# Nanobody mutations against the flagellar secretion chaperone FliS

Target, FliS from Gammaproteobacteria: MNGINTYKSVGADSASPHKLIQMLFDTYLVRIDQAITALENQNMNAKGTAISKALAIIGGLEEGLDLEKGGELAENLQSLYRYVRERLLVATDKNDVEELKKARDLIFPIKDAWDQIPAEYHNHQE

Starting nanobody, numbered sequentially along the chain: QVQLVESGGGLVQAGGSLRLSCAASGSSFSFLKMGWYRQAPGKQRELVAAIRIDGNTKYADSVKGRFTLSRDNAKNTVYLQMNSLKPEDTAVYYCNVRKLGSYWGQGTQVTVSS

Computed backbone of the complex, before any changes:
């Protein structure tokens, strides 16, 4: 109800629609932490790989938005995902750990709110 | 807890300018959308201008070309430059910021004398 209609329905063959989005948020946060660790260890190959995977996840989250049913929240999230993509590109271009931390912090509240959606709504696809 | 500090209101003659600012504190993250609403006596609160985190901006038709909204994501601050002010712009201006929920300022009075 609150945020559940923000994303398009997906097949529930292996996981609920809610679980699929939750996994994307969780994985994004892991990739950002991996990128931070890689930069702190001056491992540019690992940094590039982690950021590339994080960018792909942000793209998937944006593509998954249902702008018709999600209303203003979906539009606000689209703007957020575009902004996060821009921040990740700046962070990798400048090797800037603080930009990576900001990109993590922009997503964490969204994930936290997603995790709090009551279980009775997790399989709602209307 | 989010706290909003509004400034820049006051009394100005028609044709003048004011710049409102609203700084959000108590949170380390940027807001998804920030903006200003206004309410004149006897009227409903109306959107003046709003700006999303990526810079996407929307203005009420009555203020387009005269008002400019901008935001500084690093400072969690939104600015409303109001030019060519008219008596009908007289209202209490409320800062609004949106994370997942909405937060409102206490309002700042703008009075435009003829």
């Amino acid at each position: 109800m609150n945020g559940i209609n923000t994303y398009k329905s997906v097949g529930a063959d292996s996981a609920s629609p809610h679980k699929l989005i939750q996994m994307l948020f969780d994985t994004y946060l892991v990739r950002i932490d991996q990128a931070i660790t890689a930069l702190e260890n001056q491992n540019m190959n690992a940094k590039g790989t982690a950021i590339s995977k994080a960018l792909a996840i942000i793209g998937g989250l944006e593509e998954g938005l249902d702008l018709e049913k999600g209303g203003e929240l979906a539009e606000n999230l689209q703007s957020l995902y575009r902004y996060v993509r821009e921040r990740l590109l700046v962070a990798t271009d400048k090797n800037d750990v603080e930009e990576l931390k900001k990109a993590r912090d922009l997503i964490f509240p969204i994930k936290d709110a997603w995790d709090q959606i009551p279980a009775e709504y997790h399989n709602h696809q209307e | 807890q989010v706290q909003l500090v509004e400034s820049g209101g006051g009394l100005v003659q028609a044709g003048g300018s004011l710049r409102l600012s609203c700084a959000a504190s108590g949170s380390s993250f940027s807001f998804l959308k920030m903006g200003w609403y206004r309410q004149a006596p006897g009227k409903q609160r109306e959107l003046v201008a709003a700006i999303r985190i990526d810079g996407n901006t929307k203005y009420a038709d009555s203020v387009k070309g005269r008002f400019t909204l901008s935001r500084d994501n690093a400072k969690n601050t939104v600015y409303l430059q109001m030019n060519s002010l008219k008596p009908e712009d007289t209202a209490v201006y409320y800062c609004n910021v949106r994370k997942l929920g909405s937060y409102w300022g206490q309002g700042t009075q703008v009075t435009v004398s003829s």

All structures and outcomes here are computed predictions, untested by experiment.

## Trial 1: I53T

Binder Ile53, in CDR2, rests against target Ser79, Leu80 and Tyr83. For the I53T variant, predicted binding is far worse, so the starting sequence remains the working design. The model cannot place the variant reliably. Threonine is smaller and more polar, and probably covers the leucine and aromatic ring poorly.

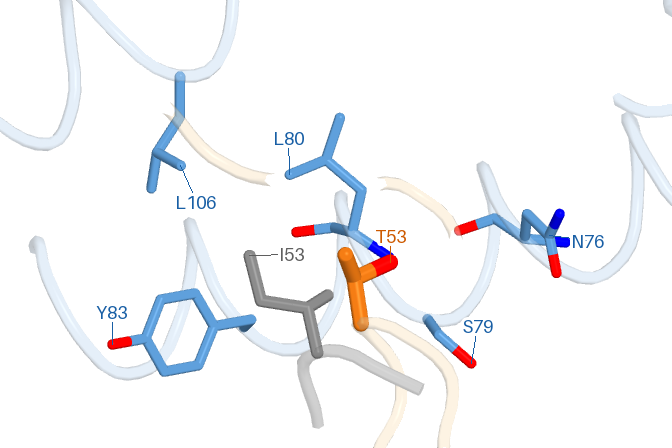
I53T overlaid on the earlier pose near target Ser79, Leu80 and Tyr83, with the old side chain gray, the new one orange and target residues blue. The close-ups each come from a single predicted structure, whose polar contacts are dashed; the text counts only contacts that most of the models share.

## Trial 2: F29I + S30D + L32I + L100Y

In CDR1, Phe29 grazes target Asp105 and Pro109, Ser30 grazes Leu106, and Leu32 meets Asn76 and Leu80; CDR3's Leu100 meets target Ala113. These mutations leave a weaker predicted binder and are dropped. Asp30 hydrogen-bonds to target Tyr83 and Tyr100 reaches Pro109 and Ile110, but Ile29 has no stable contact and Ile32 keeps only Asn76. Losing Leu80 may outweigh the gains.

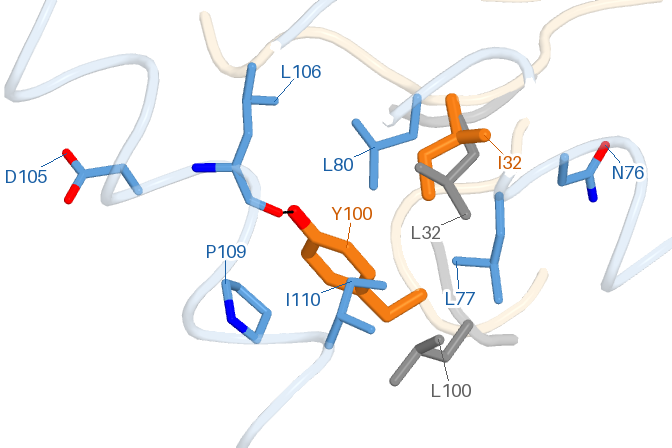
L100Y and L32I with target Asn76, Leu80, Pro109 and Ile110.

## Trial 3: R98T

Binder Arg98, in CDR3, only brushes target Asn76. The R98T variant shows improved predicted binding and becomes the working design. Thr98 makes the same faint contact, while binder Asp54 gains a backbone hydrogen bond to target Ser79. The benefit may be indirect, with a shorter side chain letting the loops settle.

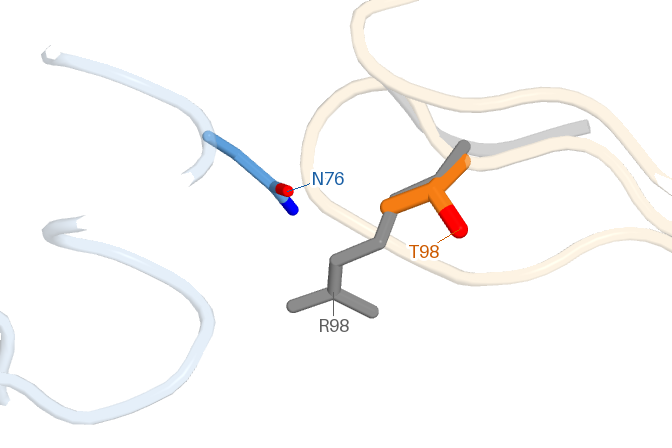
R98T beside target Asn76.

## Trial 4: R52L

CDR2's Arg52 lies against target Glu75 and Ser79, salt-bridges Glu75 and hydrogen-bonds to Asn76. When R52L enters the working design, predicted binding weakens, so arginine stays. Leu52 keeps only target Ser79. Binder Lys58 picks up a salt bridge to target Glu75, apparently insufficient compensation in this background.

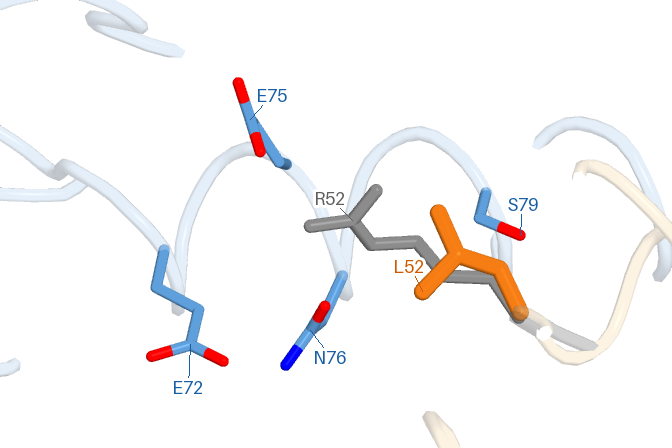
R52L with target Glu72, Glu75, Asn76 and Ser79.

## Trial 5: L32Y + I53V + D54S + L100K

Binder Leu32 and Ile53 share target Leu80, Asp54 hydrogen-bonds to target Ser79, and Leu100 meets target Ala113. For this variant, modelled binding is far worse, and it is discarded. No dependable docking emerges. Altering both Leu80 partners may be disruptive, but the mutations cannot be separated.

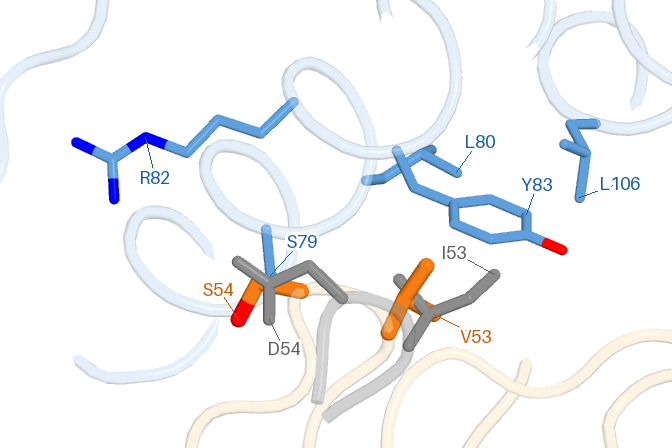
I53V and D54S overlaid on the earlier pose near target Ser79, Leu80 and Tyr83.

## Trial 6: F29K + I53Y

Binder Phe29 now leans on target Pro109, while Ile53 covers Ser79, Leu80 and Tyr83. F29K + I53Y leaves a far weaker predicted binder and is dropped. Its position on FliS is uncertain. Tyrosine may crowd the helix, or lysine may suit the nonpolar proline poorly.

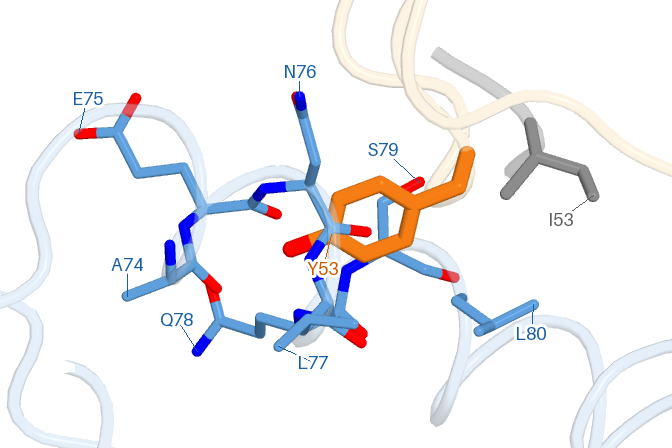
I53Y overlaid on the earlier pose near target Asn76, Ser79 and Leu80.

## Trial 7: S30Y + L32M

Binder Ser30 skims target Leu106, and Leu32 contacts target Asn76 and Leu80. The variant shows improved predicted binding, and both mutations carry forward. Tyr30 lies against target Lys102 and Leu106, and Met32 adds Leu77, although binder Asp54 loses its backbone hydrogen bond. Both new side chains plausibly bury more nonpolar surface.

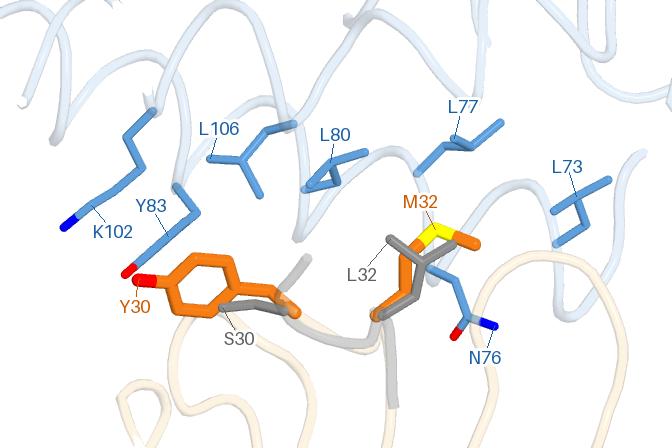
L32M and S30Y with target Leu77, Leu80, Lys102 and Leu106.

## Trial 8: R52L + L100G

Binder Arg52 now salt-bridges target Glu72 and Glu75, while Leu100 skims target Pro109, Ile110 and Ala113. With R52L + L100G introduced, predicted binding weakens, and neither is kept. Leu52 retains only target Ser79, and Gly100 makes no lasting contact. New backbone hydrogen bonds from binder Ile53 and Asp54 to target Ser79 seemingly fail to offset these losses.

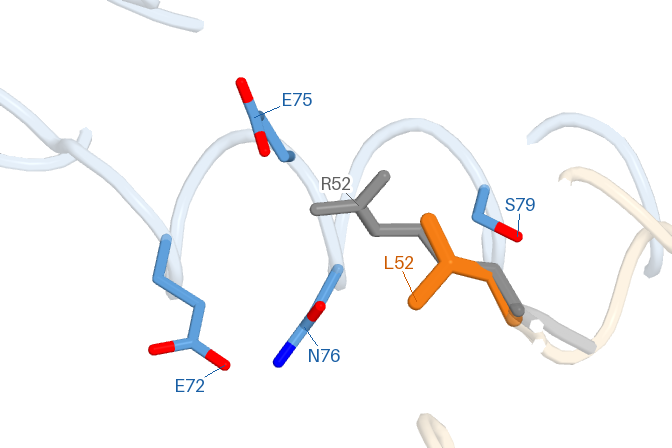
R52L with target Glu72, Glu75, Asn76 and Ser79.

## Trial 9: M32Y + R52Y + I53N + D54T

Binder Met32, Arg52, Ile53 and Asp54 together grip the target helix from Glu72 to Tyr83. For this variant, computed binding is far worse, and the working design stands. No reliable complex is found, perhaps because charge pairing and nonpolar fit are disturbed together.

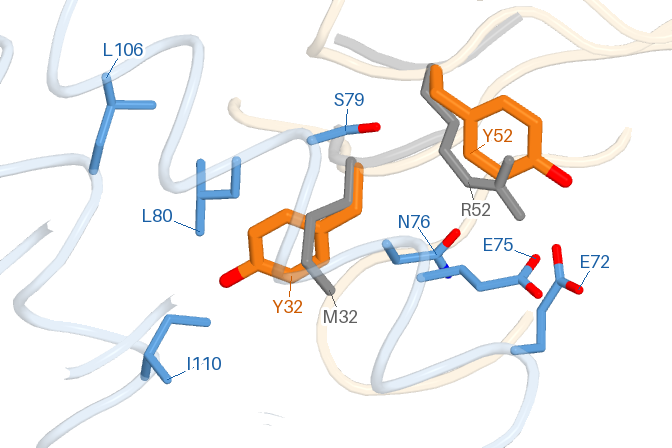
M32Y and R52Y overlaid on the earlier pose near target Glu75, Asn76 and Leu80.

## Trial 10: T98V + L100I

Binder Thr98 brushes target Asn76, and Leu100 brushes target Pro109, Ile110 and Ala113. T98V + L100I leaves a far weaker predicted binder and is discarded. Val98 still brushes Asn76, Ile100 loses steady contact, and binder framework Asn73 meets target Tyr83. These modest shifts do not explain so large a drop.

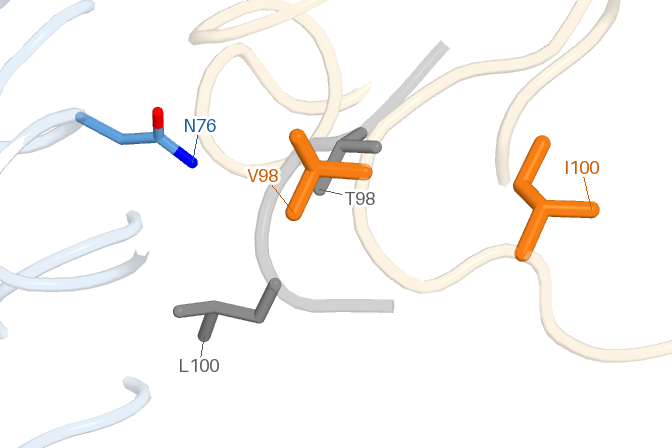
L100I and T98V with target Asn76, the old binder overlaid on the new pose.

## Trial 11: Y30R

Binder Tyr30 rests on target Lys102 and Leu106. The Y30R variant shows sharply reduced predicted binding, so tyrosine stays. Arg30 hydrogen-bonds to target Tyr83 instead, and binder Phe29 takes over target Leu106. Asp30 made that hydrogen bond too, suggesting that nonpolar contact serves this position better than a charged group.

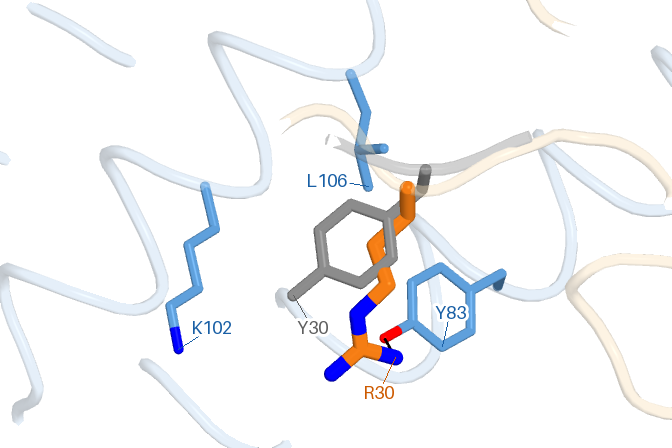
Y30R with target Tyr83, Lys102 and Leu106.

## Trial 12: F29H + Y30F

Binder Phe29 grazes target Asp105, and Tyr30 contacts target Lys102 and Leu106. When F29H + Y30F is introduced, predicted binding improves, giving a new working design. His29 has no stable partner, but Phe30 meets target Leu80, Leu106 and Pro109, and binder Lys99 also reaches Pro109. Without its hydroxyl, the ring may fit this hydrophobic patch better, though neither mutation is isolated.

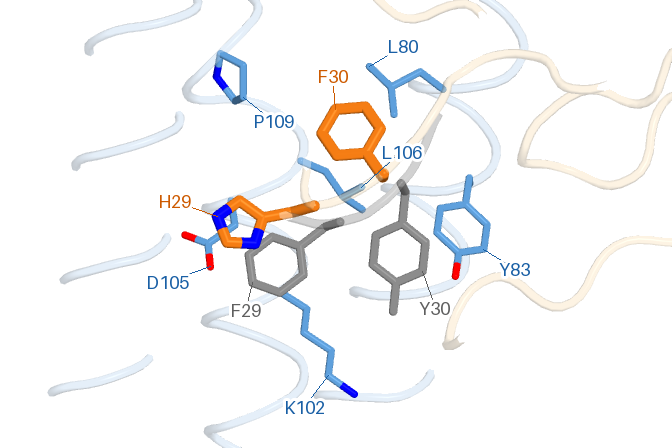
Y30F and F29H with target Leu80, Asp105, Leu106 and Pro109.

## Trial 13: M32L + K99S

Binder Met32 contacts target Asn76, Leu77 and Leu80, and CDR3's Lys99 contacts target Pro109. For this variant, predicted binding is far worse, and both mutations are dropped. Leu32 misses target Leu77, Ser99 has no steady partner, and binder Phe30 loses target Leu80. Thinner nonpolar coverage is the likely cost.

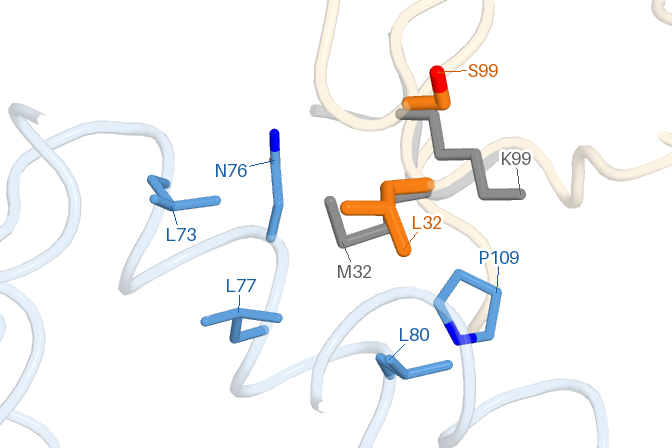
M32L and K99S with target Asn76, Leu77, Leu80 and Pro109.

## Trial 14: M32L

Binder Met32, lying across target Asn76, Leu77 and Leu80, now changes alone. M32L leaves a weaker predicted binder, so methionine stays. Again Leu32 misses target Leu77 and binder Phe30 loses target Leu80. Methionine's longer, unbranched chain probably reaches where leucine cannot. The milder drop suggests K99S also hurt in trial 13.

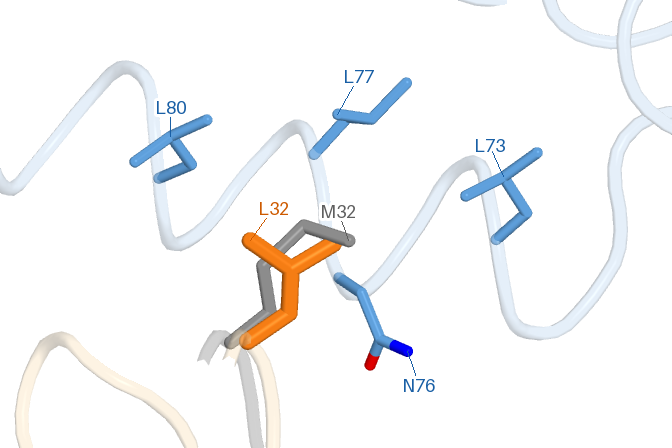
M32L with target Asn76, Leu77 and Leu80.

## Trial 15: S28Y + F30V + R52L + K99S

In the binder, CDR1's Ser28 has no stable contact. Phe30 covers target Leu80, Leu106 and Pro109, Arg52 salt-bridges target Glu72 and Glu75, and Lys99 meets target Pro109. The variant shows improved predicted binding and becomes the working design.

Tyr28 grazes target Pro109, Val30 meets Leu80 and Ile110, Leu52 lies against Glu75 and Ser79, and Ser99 has no steady partner. Binder Lys33 adds target Asn76, while binder Ile53 and Asp54 gain backbone hydrogen bonds to target Ser79. R52L and K99S featured in earlier setbacks, so the combination may seat the loops differently; no single mutation earns the credit.

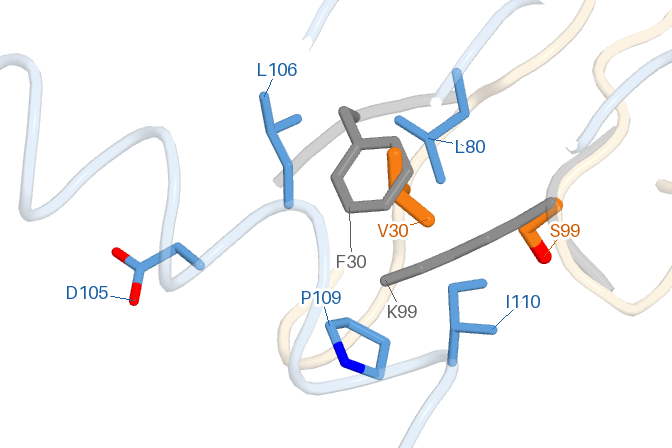
F30V and K99S with target Leu80, Leu106, Pro109 and Ile110.

## Trial 16: I53T + L100A

Binder Ile53 covers target Ser79, Leu80 and Tyr83, and Leu100 now meets target Ile110. With I53T + L100A introduced, predicted binding weakens greatly, and neither is kept. The model finds no trustworthy placement. Both mutations remove nonpolar surface, and I53T alone had this effect in trial 1.

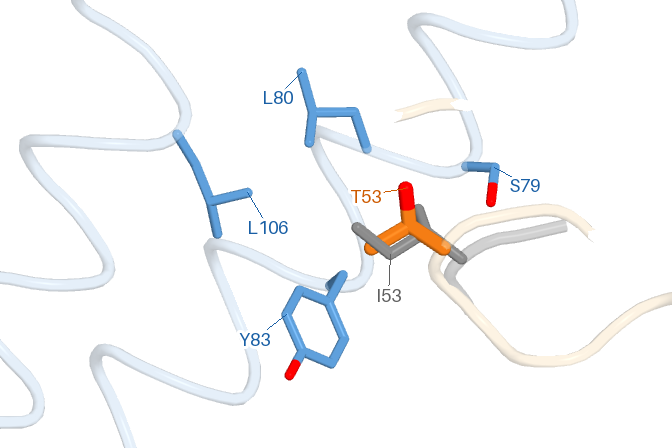
I53T with target Ser79, Leu80, Tyr83 and Leu106.

## Trial 17: K33F + I53V

CDR1's Lys33 salt-bridges target Glu72 and touches Asn76, while binder Ile53 holds target Ser79, Leu80 and Tyr83. For this variant, modelled binding is far worse, and it is discarded. Its docking is unresolved. Phenylalanine cannot pair with glutamate, a plausible cost, though the shorter valine may contribute.

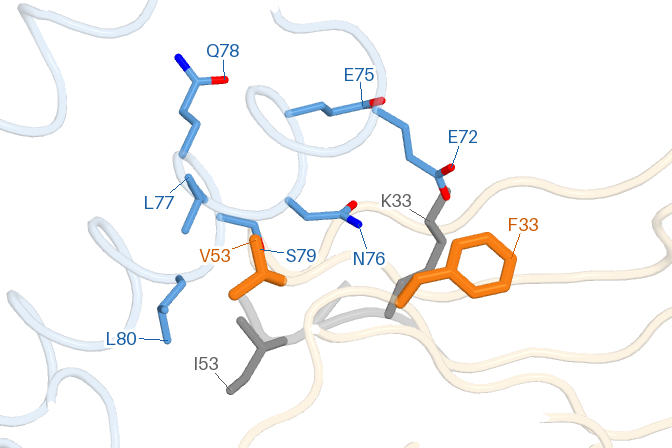
I53V and K33F overlaid on the earlier pose near target Glu72, Asn76 and Leu80.

## Trial 18: L52S + I53V

Binder Leu52 rests on target Glu75 and Ser79, beside Ile53 on target Ser79, Leu80 and Tyr83. L52S + I53V leaves a weaker predicted binder and is dropped. Val53 keeps those partners, but Ser52 only grazes Ser79. Binder positions 53 and 54 lose their backbone hydrogen bonds, while binder Asn73 gains a hydrogen bond to target Tyr83. The smaller side chains probably seat CDR2 less snugly.

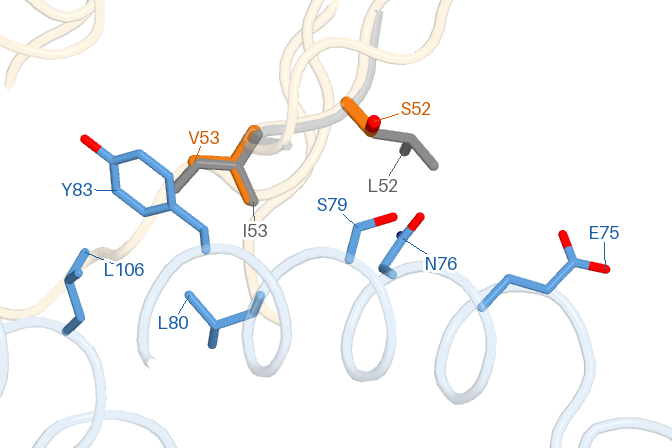
I53V and L52S with target Glu75, Ser79, Leu80 and Tyr83.

## Trial 19: M32L + L52Y + I53F + D54N

Binder Met32, Leu52, Ile53 and Asp54 line the target helix from Glu75 to Tyr83. The variant shows greatly reduced predicted binding and is not kept. No convincing complex emerges. Adjacent aromatic rings may crowd the helix, and M32L was already unfavorable alone.

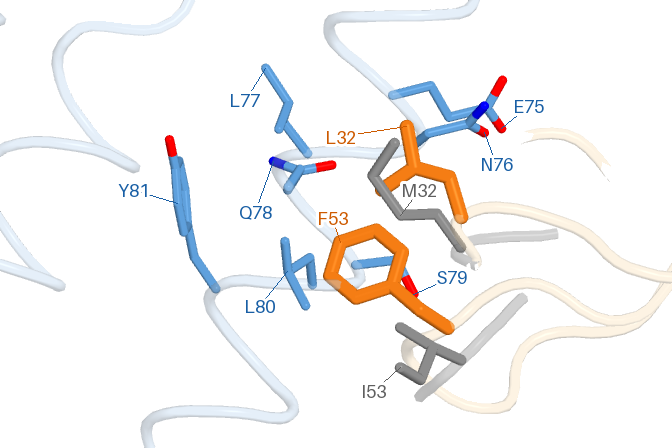
I53F and M32L overlaid on the earlier pose near target Leu77, Ser79 and Leu80.

## The resulting design

The best design comes from trial 15 and carries S28Y + F29H + S30V + L32M + R52L + R98T + K99S. It has a confidently modelled interface and far better predicted binding than the start.

Final sequence: QVQLVESGGGLVQAGGSLRLSCAASGSYHVFMKMGWYRQAPGKQRELVAAILIDGNTKYADSVKGRFTLSRDNAKNTVYLQMNSLKPEDTAVYYCNVTSLGSYWGQGTQVTVSS

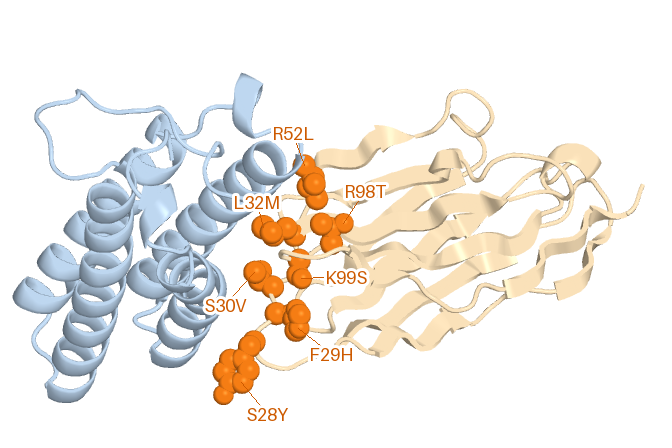
The whole final complex, with the target pale blue, the binder pale orange and side chains that differ from the start as orange spheres.

## What FliS wants from a binder

The predictions favor nonpolar side chains around target Leu80: methionine at binder position 32, which also reaches target Leu77, isoleucine at 53, and valine or phenylalanine at 30. Binder Leu100 extends this coverage to target Ile110, and framework Asn73 rests on target Tyr83.

The favored polar contacts are binder Lys33 with target Glu72 and binder Asp54 with target Ser79, though neither residue is mutated alone. Threonine is preferred to arginine at binder position 98. Position 52 depends on context: arginine pairs with the target's glutamates, and leucine is favored only alongside the other trial 15 mutations.

The predictions argue against charge at binder position 30, leucine in place of Met32, and replacing Ile53, since every variant altered there fares worse.